# Fitting a minibinder to a Marivirga STAS/SEC14 protein

The surface this minibinder covers is mostly helical, with hydrophobic side chains lying beside polar and charged ones. It belongs to a STAS/SEC14 domain-containing protein from Marivirga. All structures and binding outcomes here are computed predictions, not laboratory measurements.

Target sequence: MILIVFQPDPMLLLKRKTLLFTEELNYFKVVSRGERWHFAEVIQNANKIHQAIQKSPYKLVLLDYRETCYHLPQNQTFNLVKVFEIQLSKFKEVKIAVIVSNRSKEIGSFWSSVCRSKGLDCNIYNEVKEGENWLASHFSTY

Starting binder, 76 residues: MSKLERMKEIFEEYYNPDDRDPEETVDELYEDAEEDDDDPDEVLESVLLTLETFGPSNPDNAPDRARQIERLRELQ

In silico complex, binder last:
Amino acid sequence: MILIVFQPDPMLLLKRKTLLFTEELNYFKVVSRGERWHFAEVIQNANKIHQAIQKSPYKLVLLDYRETCYHLPQNQTFNLVKVFEIQLSKFKEVKIAVIVSNRSKEIGSFWSSVCRSKGLDCNIYNEVKEGENWLASHFSTY
Amino acid sequence: MSKLERMKEIFEEYYNPDDRDPEETVDELYEDAEEDDDDPDEVLESVLLTLETFGPSNPDNAPDRARQIERLRELQ
């Protein structure tokens, strides 16, 4: 008898450009996956992330971009920064841990610029645990 | 007339050949919305964000851009 271990279809996972929202006990988690080829995709995702955070009761957010890759022209970098500055600067007292990997180096560089802007309290990490530890230092601030 | 069609009419009414980047991005937003059956309210927010992100390349076009944004916000 052949024992079949059920596993998710890897090809199905690779076909999806997904945002996954998870309410952890003390923070809001966003996992972004997939390739972004057009500026419109970035704008749509930024808007969806903003709407989800705004509708949630959380002030601590983890954005996991480890499985996201941008394929945008380099001359769009300052517009990417402006997109997130416009969207996320509307939040007061929100703290954002951004998680990146080698696949998302461009996104990491982009978020370094966003984190230096007024109105955003954020830090960039290479490991989810590091970002969670930073957020945990604020769990009792409310 | 659908809300998405109304948004397209307003956007086309204020078409500006000097500002090609927002026009191209907005066109893609509309195409994606139709293909994916997106919520028109979310599309409108993305269009407004696009117009706010791309300032007019010619300052003389700033009043038209401001009017375009105002007309789109009236649909909210």

Each trial mutates the parent sequence, meaning the best design so far, and is compared with it. Mutations always refer to the binder.

## The contact faces of helices 2 and 3

Problem: What does Leu49Thr + Phe54Thr do in helix 3?

Solution: The predicted loss is large. Binder Leu49 rests against target Ile43, Ile86 and Gln87, and binder Phe54 against target Phe39 and Asn79. Small, polar threonines probably cover this largely hydrophobic patch poorly, and the variant has no reliable placement.

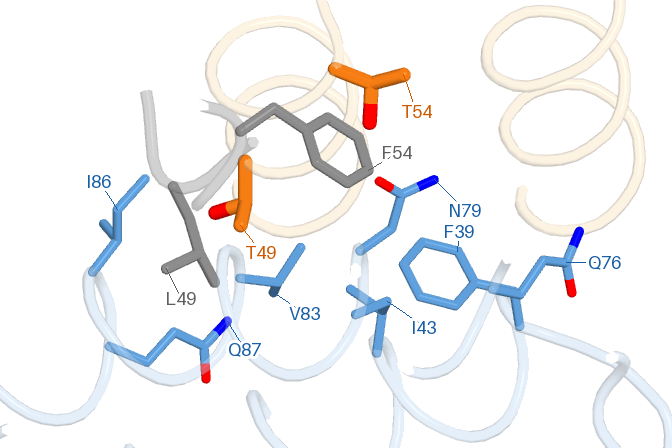
Leu49Thr + Phe54Thr, with old side chains in gray, new ones in orange and target residues, including Phe39, Ile43 and Ile86, in blue. In every panel, a dashed line is a polar contact in that particular model; the text counts only contacts that most of the models share.

Problem: How does Ser46Thr + Phe54Thr fare?

Solution: It is expected to hurt badly. Binder Ser46 hydrogen-bonds to target Asn47 in the parent sequence. Threonine keeps a hydroxyl there but removes the ring at binder position 54. The ring is a plausible cause, although the new contacts are too uncertain to tell.

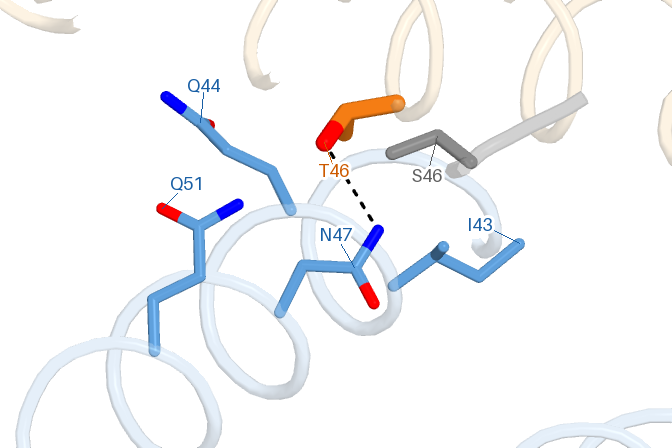
Ser46Thr beside target Ile43, Gln44, Asn47 and Gln51.

Problem: What follows from Asp21Trp + Thr25Lys + Leu49Thr?

Solution: The variant is predicted to bind far more weakly. In binder helix 2, Asp21 originally grazes target Gln76 and Thr25 sits against target Ala40. Added bulk there, or lost hydrophobic surface at binder position 49, could explain why no convincing complex emerges.

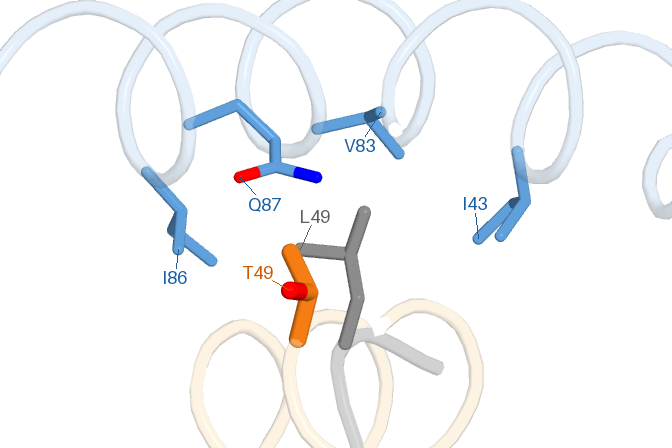
Leu49Thr laid onto the parent's pose, near target Ile43, Val83 and Ile86.

Problem: What is the effect of Leu29Arg + Glu45Pro?

Solution: The predicted effect is strongly negative. Arginine puts a long, charged chain where binder Leu29 meets target Ala40 and Gln44. Binder Glu45 only brushes target Asn47 and Gln51, but proline may disrupt helix 3 itself. The resulting placement is unreliable.

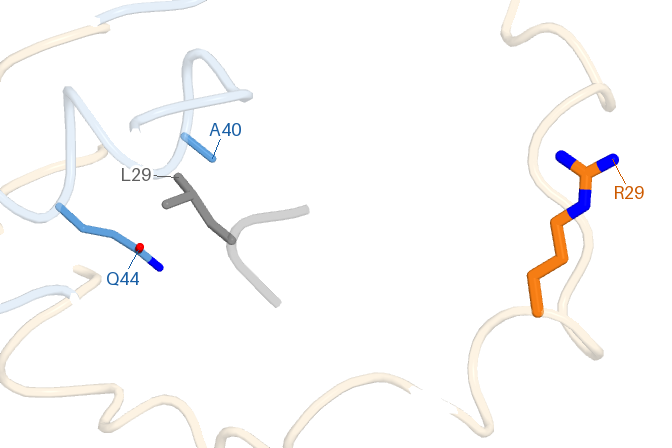
Leu29Arg laid onto the parent's pose, beside target Ala40 and Gln44.

Problem: What happens with Leu49Val + Phe54Val?

Solution: This brings a large predicted loss, with no dependable binding geometry. Valine is hydrophobic but short, which suggests that covering target Ile43, Ile86 and Phe39 takes reach as well. Its branching near the backbone also suits helices less well.

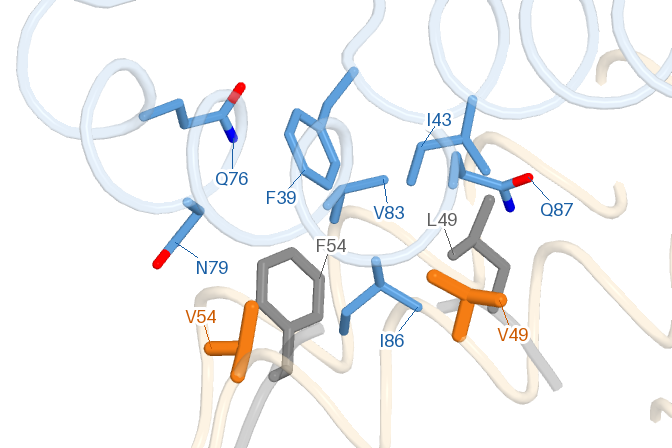
Leu49Val + Phe54Val with target Phe39, Ile43, Asn79 and Ile86.

Problem: How does helix 3 take Glu42Asp + Ser46Asn + Glu52Val?

Solution: Predicted binding falls sharply. In the parent sequence, Ser46 and the backbone of Glu42 both hydrogen-bond to target Asn47, while binder Glu52 skims target Lys82 and Ile86. The mutations may upset the fit around that asparagine, but the variant's contacts cannot be trusted.

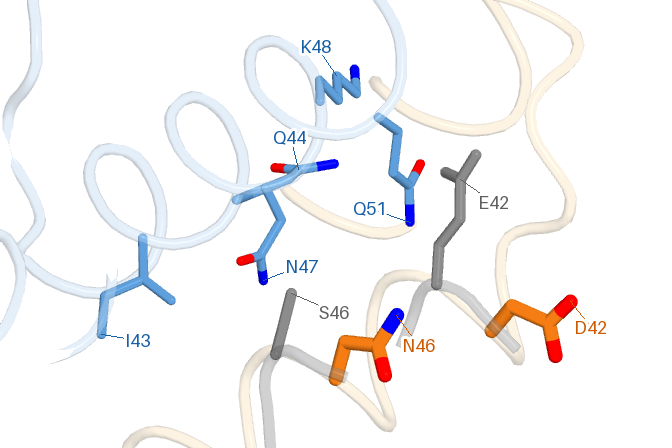
Ser46Asn and Glu42Asp near target Gln44, Asn47 and Lys48.

Problem: What comes of Leu49Thr + Glu52Lys + Phe54Arg?

Solution: The combination is expected to hurt greatly, and no clear docking position remains. Polar and charged groups replace the side chains covering target Ile43 and Phe39, probably a poor match. The charge reversal at binder position 52 may also contribute.

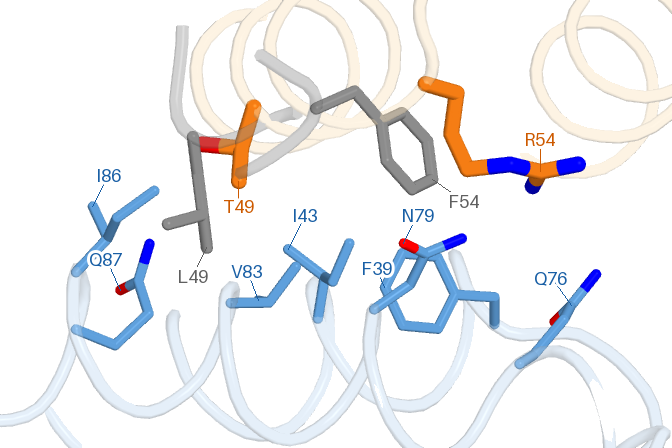
Leu49Thr and Phe54Arg with target Phe39, Ile43, Asn79 and Ile86.

## Around target His38, Asn47 and Gln51

Problem: Does Glu28Asp + Ser46Ala alter predicted binding?

Solution: It stays about level. Binder Glu28 lies against target His38 and Ala40, whereas aspartate touches and hydrogen-bonds to the histidine. Alanine gives up the bond to target Asn47, so the serine hydroxyl is dispensable in this combination. Elsewhere, binder Glu45 gains a hydrogen bond to target Gln51 and binder Asp32 loses one to target Gln44. Neither mutation is kept.

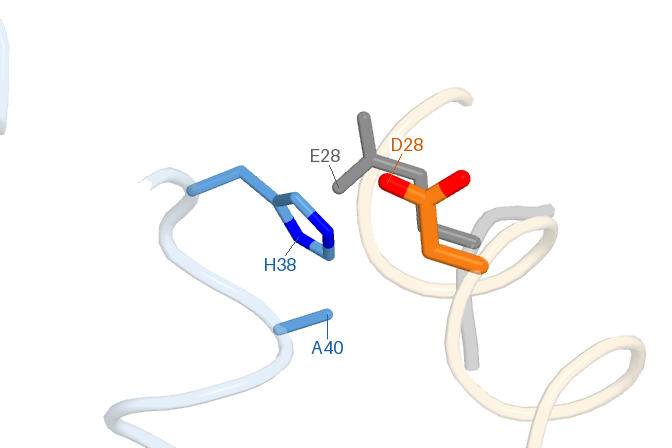
Glu28Asp beside target His38 and Ala40.

Problem: What does Asp41Glu + Glu45Ser change?

Solution: The predicted effect is neutral, and the starting design remains the parent sequence. Binder position 41 makes no lasting contact either way. Binder Ser45 turns a glancing contact with target Gln51 into a hydrogen bond, perhaps worth little where water can compete.

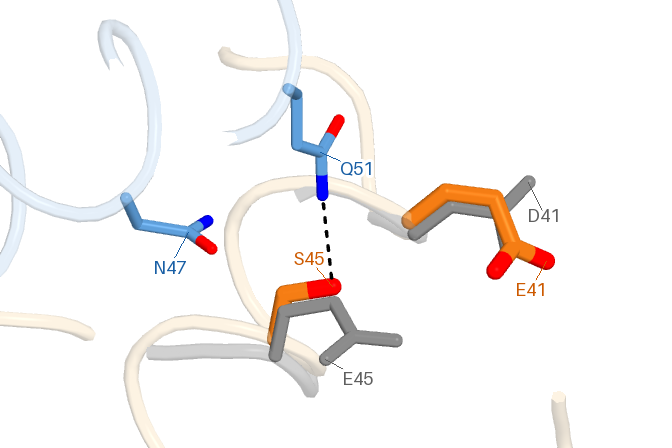
Glu45Ser and Asp41Glu with target Asn47 and Gln51.

Problem: How does Thr25Asn + Asp39Glu + Glu42Val fare?

Solution: The predicted gain is large, and all three mutations enter the parent sequence. Binder position 25 moves from target Ala40 to His38, and loop position 39, previously out of contact, now grazes target Gln51 and Lys55. Binder Val42 lies against target Asn47, replacing a backbone hydrogen bond with packing.

The whole binder shifts too. Its Asp32 trades the bond to target Gln44 for a salt bridge with target Lys17, although binder Glu28 and Asp32 both approach the like-charged target Glu41. The new seating may explain the gain, but no single mutation can be credited.

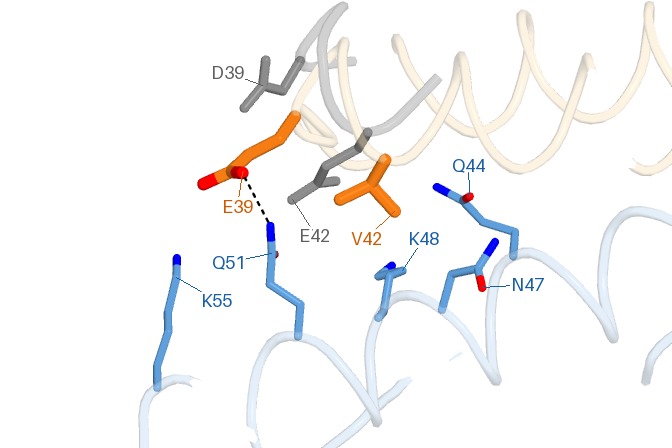
Glu42Val and Asp39Glu near target Asn47, Lys48, Gln51 and Lys55.

## Helix 3 and the surrounding scaffold

Problem: What does Glu45Ala + Arg73Lys do to this parent sequence?

Solution: The predicted effect is negative. Binder Glu45 now forms a salt bridge with target Lys90, while alanine merely brushes target Asn47. Binder Asp38 also loses its packing against target Lys48. Since position 73 in binder helix 4 makes no steady contact, the missing charge pair is the likelier cause.

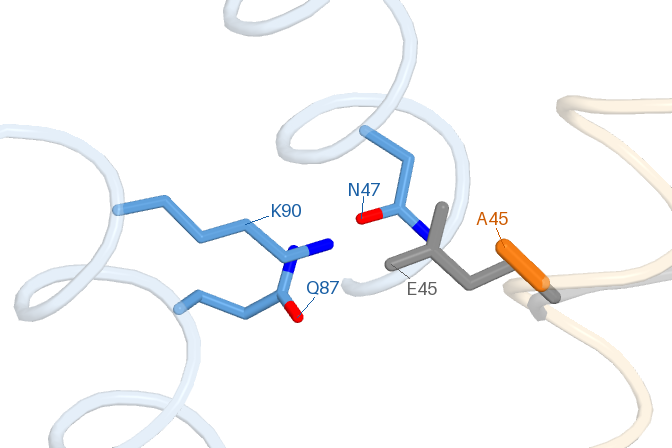
Glu45Ala with target Asn47, Gln87 and Lys90.

Problem: What follows from Lys3Leu + Leu49Met?

Solution: The variant is predicted to bind more tightly and becomes the parent sequence. Methionine keeps leucine's contact with target Ile43 but drops Gln87, and binder Val42 gains packing against target Lys48. A long, flexible hydrophobic chain may settle better here. Lys3Leu, off the interface in helix 1, could also contribute through the fold.

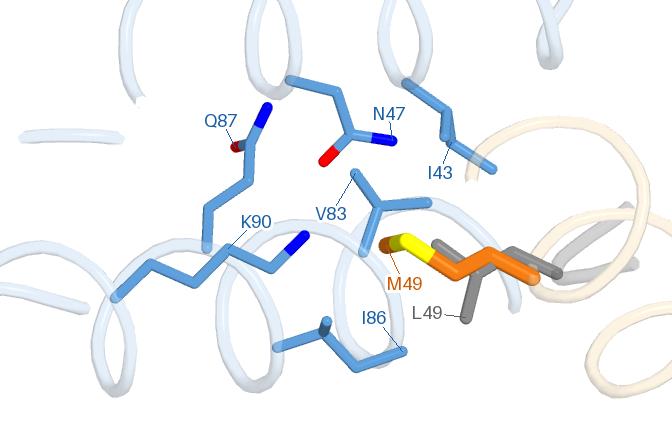
Leu49Met among target Ile43, Val83, Ile86 and Gln87.

Problem: What is the effect of Glu9Ala + Glu45Ala + Thr53Val?

Solution: It is expected to hurt. Binder Ala45 again forfeits the salt bridge to target Lys90, a plausible cause, while binder position 9 stays out of contact. Binder Thr53 touches target Phe39 and Asn79, whereas valine meets target Asn79, Lys82 and Val83. Other packing is reshuffled, and binder Asn25 loses a hydrogen bond to the backbone of target Phe39.

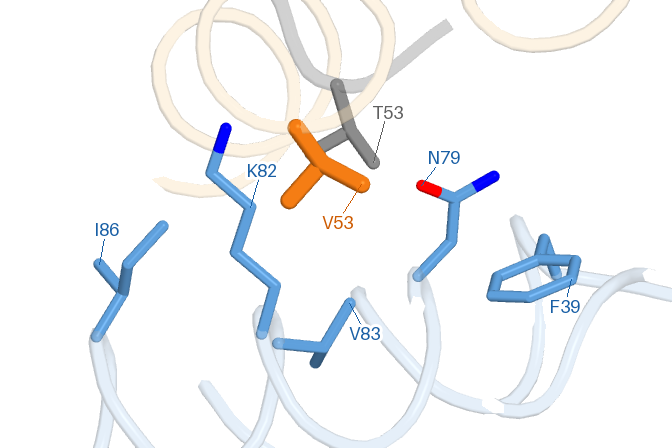
Thr53Val with target Phe39, Asn79, Lys82 and Val83.

Problem: What happens with Asn16Tyr + Thr53Val?

Solution: A large predicted loss follows, which the contacts do not explain. Valine retains threonine's partners, target Phe39 and Asn79, and binder loop position 16 has no lasting contact before or after.

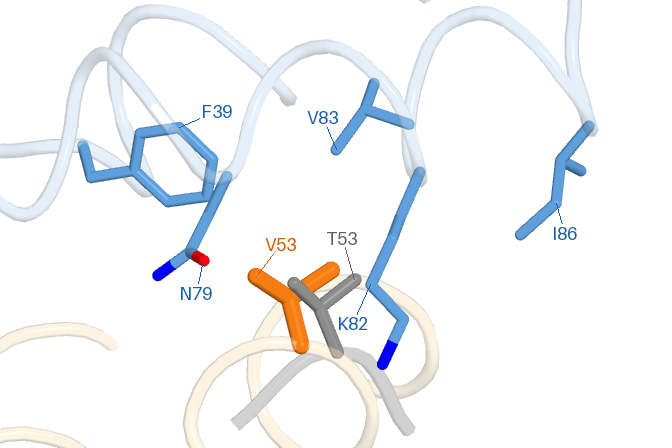
Thr53Val near target Phe39, Asn79 and Ile86.

## The rim and positions beyond it

Problem: How does Arg6Lys + Asp32Asn + Gln68Ala fare?

Solution: Predicted binding is far weaker, with no trustworthy placement. Asparagine removes the charge that pairs binder Asp32 with target Lys17, which may outweigh any eased repulsion from target Glu41. Binder Arg6 and Gln68 lie off the interface, though their mutations could affect the fold.

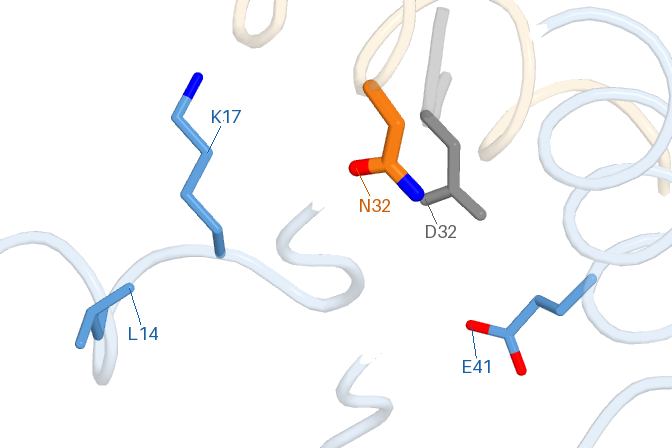
Asp32Asn beside target Leu14, Lys17 and Glu41.

Problem: What comes of Arg6Lys + Leu48Ile?

Solution: Predicted binding is essentially unchanged, and the parent sequence stays. Neither position steadily touches the target, though binder Glu45 loses its packing against target Asn47. The tolerance of Arg6Lys here makes it a less likely culprit in the previous trial.

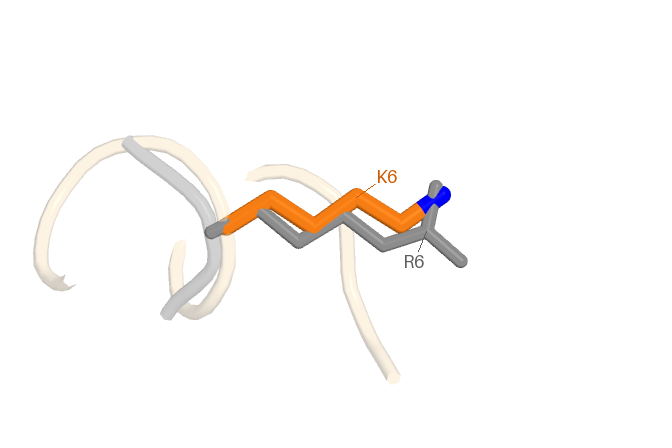
Arg6Lys, with no target residue close enough to draw.

Problem: What does Asp21Glu + Asp38Ile do?

Solution: The predicted effect is strongly negative. Binder Asp21 only grazes target Gln76, but binder Asp38, in a loop, hydrogen-bonds to target Gln44 and forms a salt bridge with target Lys48. An isoleucine side chain can do neither, which probably explains why the variant finds no reliable position.

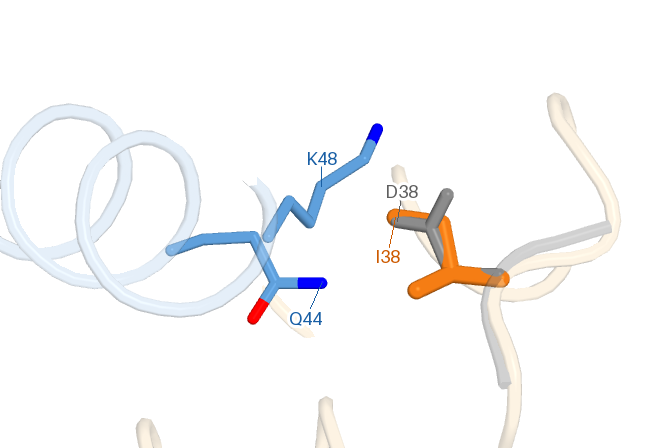
Asp38Ile laid onto the parent's pose, beside target Gln44 and Lys48.

## What this surface wants

The best design carries Lys3Leu + Thr25Asn + Asp39Glu + Glu42Val + Leu49Met. Its interface is confidently modelled, and it is predicted to bind far more tightly than the start.

Final sequence: MSLLERMKEIFEEYYNPDDRDPEENVDELYEDAEEDDDEPDVVLESVLMTLETFGPSNPDNAPDRARQIERLRELQ

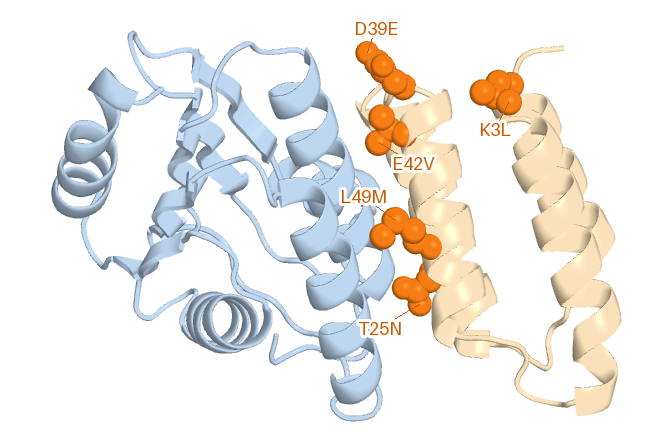
The final complex, with the target in pale blue, the binder in pale orange and side chains that differ from the start as orange spheres.

The predictions favor substantial hydrophobic side chains on binder helix 3: methionine at 49 against target Ile43, and phenylalanine at 54, beside Thr53, against target Phe39. Binder Leu29 covers target Ala40 and Gln44, while binder Val42 lies against target Asn47, Lys48 and Gln51.

Around that packing, they favor acids facing lysines: binder Glu28 and Asp32 with target Lys17, binder Asp38 with target Lys48, and binder Glu45 with target Lys90. Small polar residues complete the fit, with binder Asn25 bonding to the target backbone at Phe39 and Ala40, and binder Ser46 to target Gln44 and Asn47.

The predictions argue against short or polar replacements at binder positions 49 and 54 and against neutralizing the acids at 32, 38 and 45. Arginine at 29, proline at 45 and valine at 53 also appear only in predicted losses. Because every trial combines mutations, these preferences for single positions remain inferences.